Editing a nanobody against tRNA(adenine(34)) deaminase

The target is tRNA(adenine(34)) deaminase from Bacteriovoracales: MSNQRTHLNYLAQCLDLAKAAVESGNHPFGALLVKDDRVVATSKNEVVVLHDVTAHAELRLIQKAQVELTAEELKDCTLYTSTEPCAMCSGAIYWAGISKVVYGCSTSQLFNIVKSGLFIKAEEVFFKGTRKIEVLDYSHEKKFIKIHENFWR

The starting nanobody, numbered sequentially along its chain: QVQLQESGGGLVQAGGSLRLSCAASGRTFSILNIGWFRQAPGKEREFVATVDSWMGFIVYADFVKGRFTLSRDNAKNMVYLQMNSLKPEDTAVYYCGASKQAGGVLSVERYAYWGQGTQVTVSS

Structure prediction before any mutation:
Amino acid sequence: MSNQRTHLNYLAQCLDLAKAAVESGNHPFGALLVKDDRVVATSKNEVVVLHDVTAHAELRLIQKAQVELTAEELKDCTLYTSTEPCAMCSGAIYWAGISKVVYGCSTSQLFNIVKSGLFIKAEEVFFKGTRKIEVLDYSHEKKFIKIHENFWR
Amino acid sequence: QVQLQESGGGLVQAGGSLRLSCAASGRTFSILNIGWFRQAPGKEREFVATVDSWMGFIVYADFVKGRFTLSRDNAKNMVYLQMNSLKPEDTAVYYCGASKQAGGVLSVERYAYWGQGTQVTVSS
């Protein structure tokens, strides 16, 4: 109960990062990493700017965070993202040792707007791993799908 | 400069199928969002479907209702529109359009490059 307001505040920051990605000509995805209730890294989609189909917000976030944080510190982080991680980013989250993921827009909601891509939920990827990753789904909050409704259509 | 060429149009009976092809030339195919629009006589050009070059996401117009399938072959620089369960109201000139801008796929003005069009006629 008390953590829901905090999670929504961090997800709102991810939404701001997603909007910044759009302003730079990229796709509307933003992510950040929190340790001890402090934002320690942020990222946004850079696929177009970098000419790199793998430059997703979550993958880039992990790349940046690993420069500054140890594996042990990463285990204590919560990853917040505006949209549920794709299969690639879910794999990166797993290998980084991150134990908790919070997302706003679900893969299912996004695919109601777009009709192709990797249709694998982040929890399906995590389920195949040998450790537990806690996943919190805030897709009932309409504002996280709205950025995709405005962008793709 | 990008050049687009449509093919695959023709006359078909209602309920039938056609497969439209869009051949793209130029070095920038891999960064182009490529889509299909259609224009019936006396009407404005109307969005049908587009595929995003970076994520591979596809957006369909609501009237498609699962009848059309868009696909992209990056190795051949081709985009295909498989049209099934065709209706007389699908009769139009079908245009292939290309955009370097991500998103906003319903907006005709987002598409800087256009083919000459291919006629699709669906008889009762």

However plausible they look, all structures and binding effects here are computed predictions, not measurements.

1. The first mutant is G56L+I58H+G103F+L106K. In the binder's CDR2, Gly56 and Ile58 make backbone hydrogen bonds to target Ser116 and Lys115, respectively. In CDR3, Gly103 grazes target Phe151 and Leu106 rests against target Arg153. With these edits, the predicted association seems to deteriorate, and the starting design remains the incumbent. No reliable pose emerges. Lysine beside arginine could bring charge repulsion, but no single edit can be blamed.

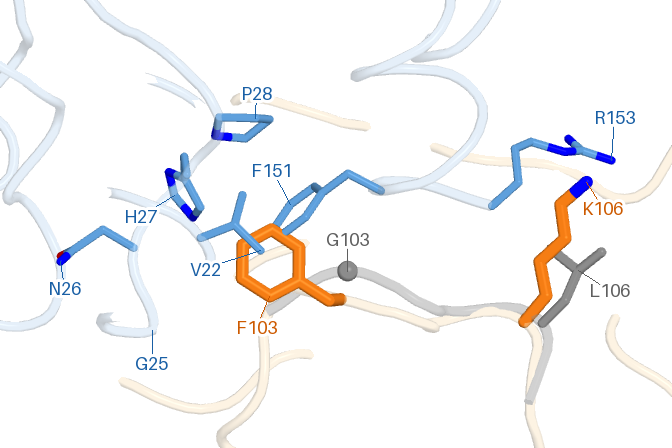
G103F+L106K overlaid on the incumbent's pose, with old side chains gray, new ones orange and target residues, including His27, Phe151 and Arg153, blue. In every panel, a dashed line is a polar contact in that particular model; the text follows the consensus of the predictions, so the two can differ.

2. V105P changes a CDR3 valine that only brushes target Trp152 and Arg153. Incorporating it is predicted to reduce affinity, so it is set aside. The binder cannot be placed with confidence. Proline restricts the backbone, which the loop may tolerate poorly in its present surroundings.

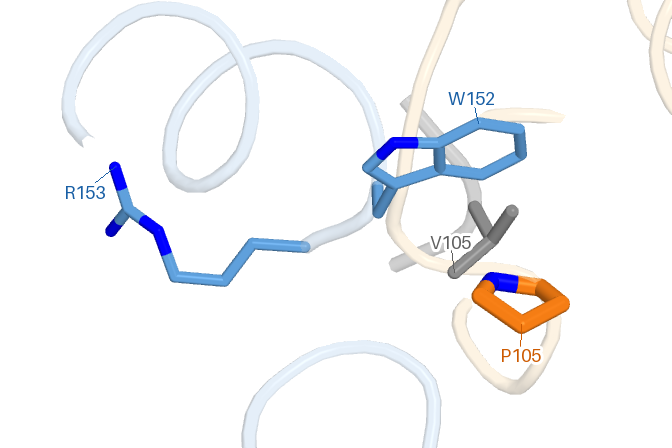
V105P beside target Trp152 and Arg153.

3. D52A replaces the binder's CDR2 aspartate, which hydrogen-bonds to target His27 and lies against target Trp152. Here the edit lowers predicted binding, and the aspartate stays. The mutant's pose is uncertain, but alanine has no carboxylate to offer the histidine, so losing that hydrogen bond is a likely cause.

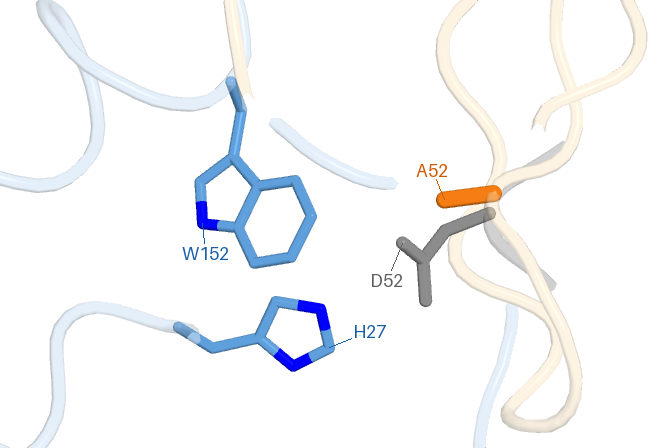
D52A overlaid on the incumbent's pose, near target His27 and Trp152.

4. G56D+V59K+A102D+V105A spans CDR2 and CDR3. Binder Gly56 bonds to target Ser116, Val59 leans on target Arg153, Ala102 meets target Phe151, and Val105 skims target Trp152 and Arg153. This mutant's modelled engagement with the target likely fades, and the incumbent stands. No dependable pose results. The new charges may be hard to accommodate, though their separate effects are unknown.

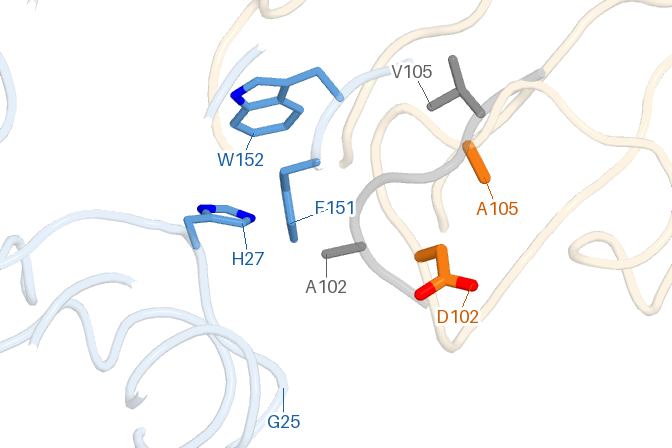
A102D+V105A overlaid on the incumbent's pose, near target His27, Phe151 and Trp152.

5. L106M swaps the CDR3 leucine lying against target Arg153 for methionine. Given this edit, binding is expected to improve, and the mutant becomes the incumbent. Met106 keeps the packing and adds a backbone-to-backbone hydrogen bond with that arginine, while binder Val59 and Tyr60 lose their contacts with it. An unbranched, flexible side chain may let the two backbones align more closely.

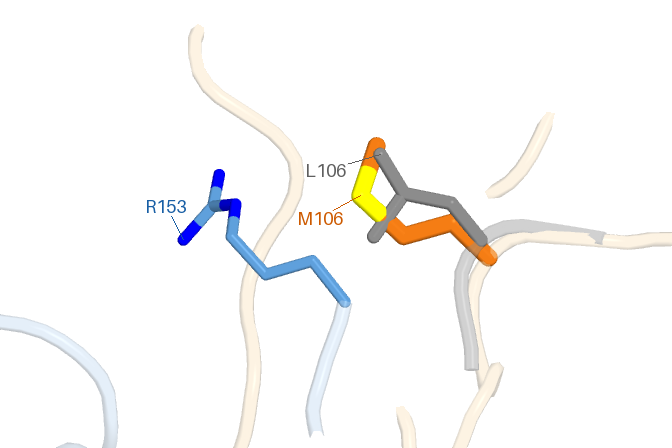
L106M beside target Arg153.

6. W54R replaces a CDR2 tryptophan that touches target His27, Val47, Val48 and His51. With W54R, the predicted association seems to improve, and the edit is carried forward. Arg54 retains only target His27 and Val47, but binder Leu32 now reaches target Val48, and binder Asp52 settles against target His27. Removing the broad, rigid ring may give neighbouring residues room to approach.

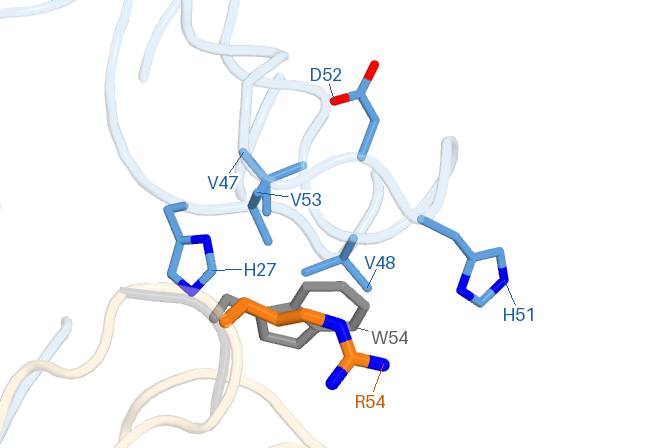
W54R among target His27, Val47, Val48 and His51.

7. The next mutant is D52H+I58F+G103N+M106I. Binder Asp52 bonds to target His27, Ile58 lies along target Lys115 and Ser116, Gly103 grazes target Phe151 and Trp152, and Met106 contacts target Arg153. Incorporating these edits is predicted to reduce affinity sharply, and none is kept. There is no trustworthy pose. Losing the aspartate fits the D52A result, and enlarging the glycine may crowd the loop, but neither effect is isolated.

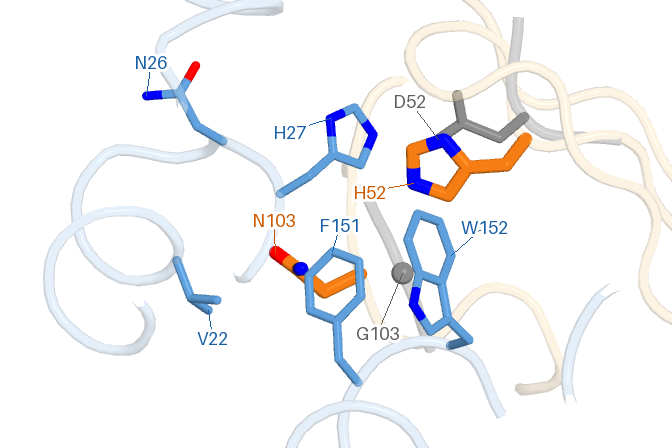
D52H+G103N overlaid on the incumbent's pose, near target His27, Phe151 and Trp152.

8. S53T+R54M+M55L+V105A mainly reworks CDR2. Binder Ser53 has no lasting target contact, Arg54 touches target His27 and Val47, and Met55 touches target His27 and Phe29. Binder Val105 by now pairs its backbone with target Trp152 and Arg153. Here the combination greatly raises predicted binding, making this mutant the incumbent. Met54 meets target Val47 and His51, and Leu55 meets target His27, His56 and Trp152. Ala105 preserves the backbone bonds, and Thr53 still has no steady partner. Binder Val59 gains target Trp152 as Ala102 eases off target Phe151. Nonpolar side chains at 54 and 55 plausibly suit this patch of valine and aromatic rings, but the gain belongs to the whole set.

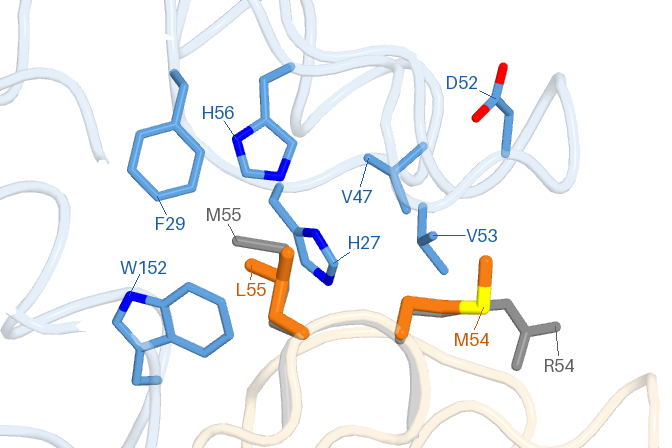
R54M+M55L among target His27, Phe29, Val47, His56 and Trp152.

9. A102M lengthens a CDR3 alanine that lightly touches target Gly25, His27 and Phe151. The A102M mutant's computed engagement likely fades steeply, so alanine stays. No convincing pose is found. Light contact need not mean spare room, and methionine may be too large for this spot.

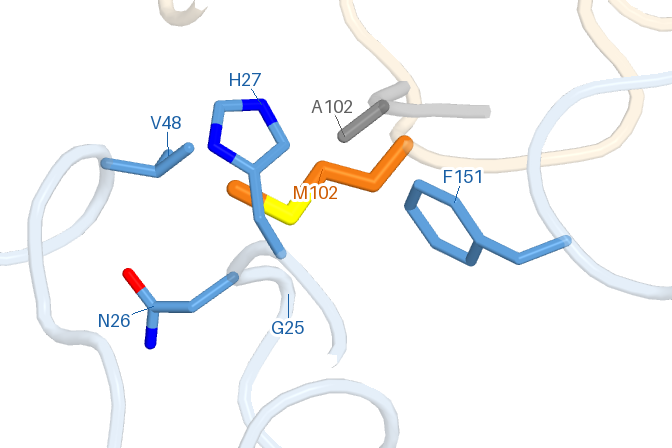
A102M overlaid on the incumbent's pose, near target Gly25, His27 and Phe151.

10. A105P changes the CDR3 alanine whose backbone bonds to target Trp152 and Arg153. Given A105P, improved binding is expected, and proline joins the incumbent. Its ring nestles against both residues in place of the hydrogen bonds. Binder Met54 also gains target Val53, and Leu55 gains target Phe29. Proline was unfavorable here in the second mutant, so the intervening edits may have seated the loop in a way that now suits its rigidity.

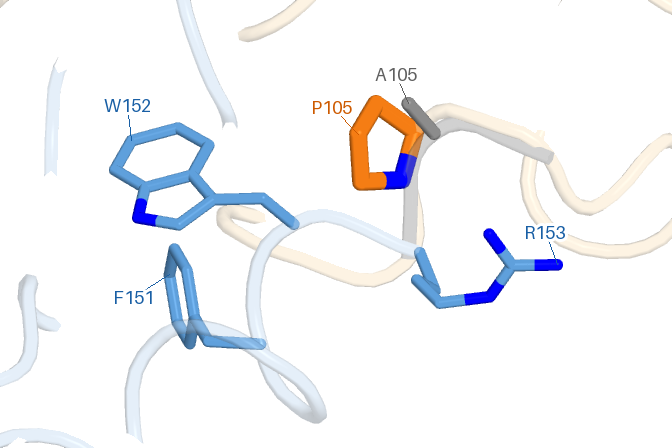
A105P beside target Phe151, Trp152 and Arg153.

11. A102V adds branching to the CDR3 alanine, which now skims target Gly25, Asn26, His27, Val48 and Phe151. With A102V, the predicted association seems to deteriorate badly, and the edit is dropped. The pose is unresolved. Together with A102M, this suggests a space too tight for even a modest enlargement.

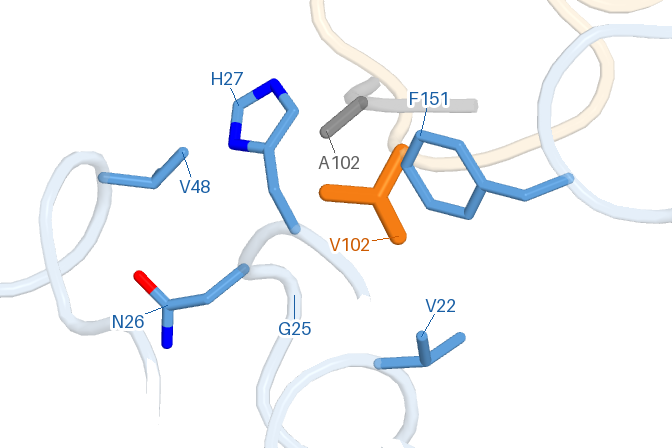
A102V overlaid on the incumbent's pose, near target Gly25, Asn26, His27, Val48 and Phe151.

12. G103K puts a long, charged side chain on the CDR3 glycine that grazes target Phe151. Incorporating it is expected to reduce affinity greatly, so glycine remains. The binder finds no reliable placement. The loop may need glycine's small size or backbone freedom next to binder Gly104, which hydrogen-bonds to the backbone of target Phe151.

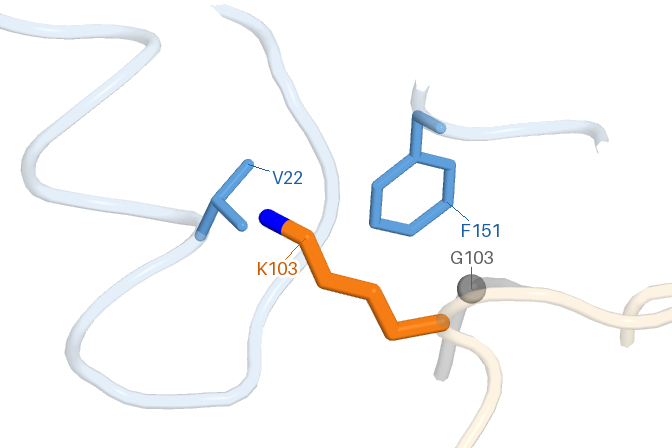
G103K overlaid on the incumbent's pose, near target Val22 and Phe151.

13. P105H replaces the CDR3 proline resting on target Trp152 and Arg153. Here the edit lowers computed binding, and proline is retained. His105 restores backbone bonds to both residues and leans on the tryptophan, while target Ser116 gains binder Gly56 and Ile58 as partners and loses Phe57. In this setting, proline's shape and stiffness may be worth more than the recovered hydrogen bonds.

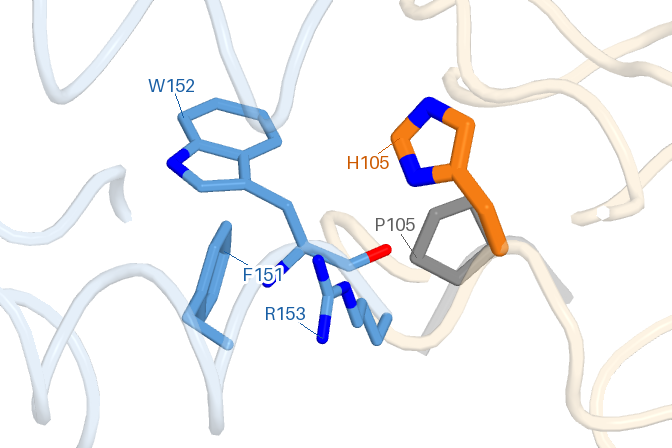
P105H beside target Phe151, Trp152 and Arg153.

14. G103T gives a short, branched side chain to the CDR3 glycine at the edge of target Phe151. This mutant's predicted engagement likely fades severely, leaving the incumbent unchanged. Thr103 still only brushes that phenylalanine, but CDR2 contacts shift. Among them, binder Leu55 loses target Phe29, Phe57 trades target Ser116 for Gly117, and Val59 trades target Trp152 for Val114. The local contact does not explain the drop. As with lysine, the loop may miss glycine's compactness or flexibility.

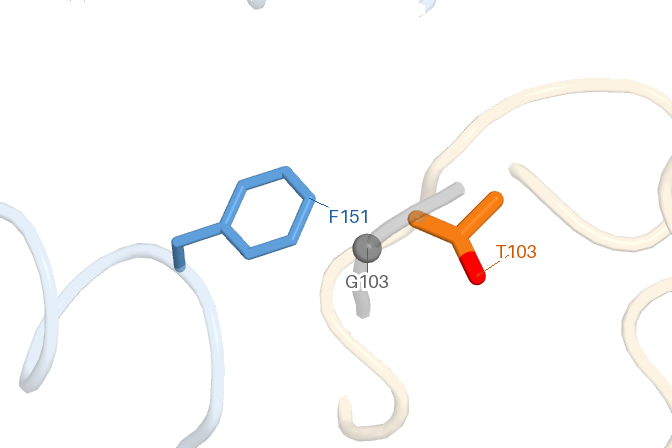
G103T beside target Phe151.

15. L55M restores the original CDR2 methionine where leucine contacts target His27, Phe29 and Trp152. Given L55M, binding is expected to be essentially unaltered, and the incumbent keeps leucine. Met55 holds on to target His27 and Phe29 but not Trp152. Either nonpolar side chain seems adequate, which hints that M55L alone did not drive the eighth mutant's gain.

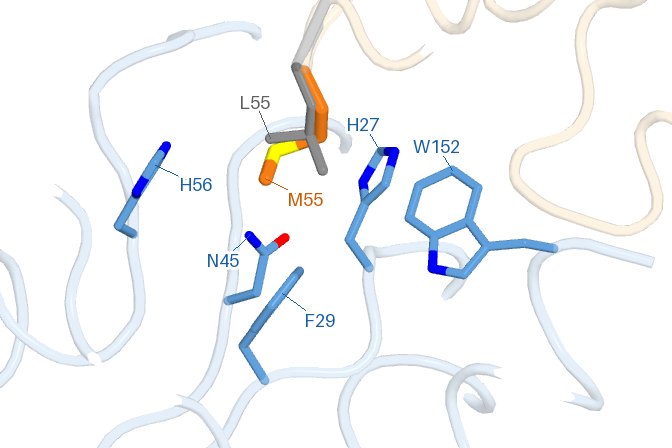
L55M among target His27, Phe29, His56 and Trp152.

The best design carries S53T+W54M+M55L+V105P+L106M. It is predicted to bind far better than the start, through a confidently modelled interface.

Its sequence: QVQLQESGGGLVQAGGSLRLSCAASGRTFSILNIGWFRQAPGKEREFVATVDTMLGFIVYADFVKGRFTLSRDNAKNMVYLQMNSLKPEDTAVYYCGASKQAGGPMSVERYAYWGQGTQVTVSS

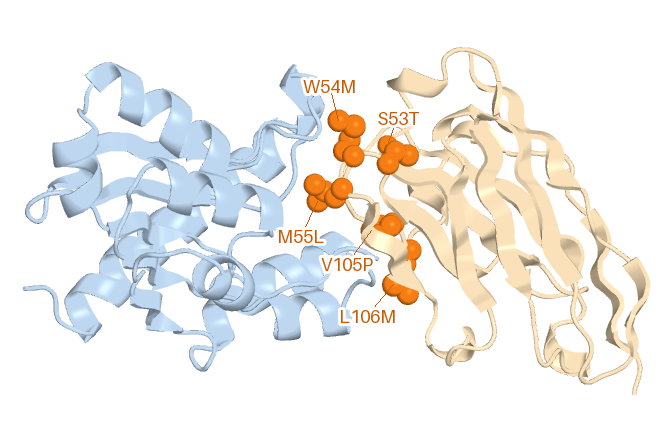
The final complex, with the target pale blue, the binder pale orange and side chains that differ from the start as orange spheres.

In CDR2, the predictions favor aspartate at binder position 52, hydrogen-bonded to target His27, with mostly nonpolar contacts nearby. Methionine at 54 fits against target Val47, His51 and Val53, although it was never tested alone, and tryptophan there fares worse than arginine. Leucine or methionine serves at 55, against target His27 and Phe29. Binder Phe57, never varied, covers target Leu110, Phe111, Val114 and Trp152, while the backbone of Ile58 pairs with target Lys115.

In CDR3, the predictions favor a close fit along the target's terminal Phe151, Trp152 and Arg153. Binder Gly104 and Met106 supply backbone hydrogen bonds, and proline at 105 adds packing, though it helped only after other edits were in place. The predictions argue against removing the binder's Asp52 and, most clearly, against enlarging its Ala102 or Gly103, whose light contacts understate how much they seem to matter.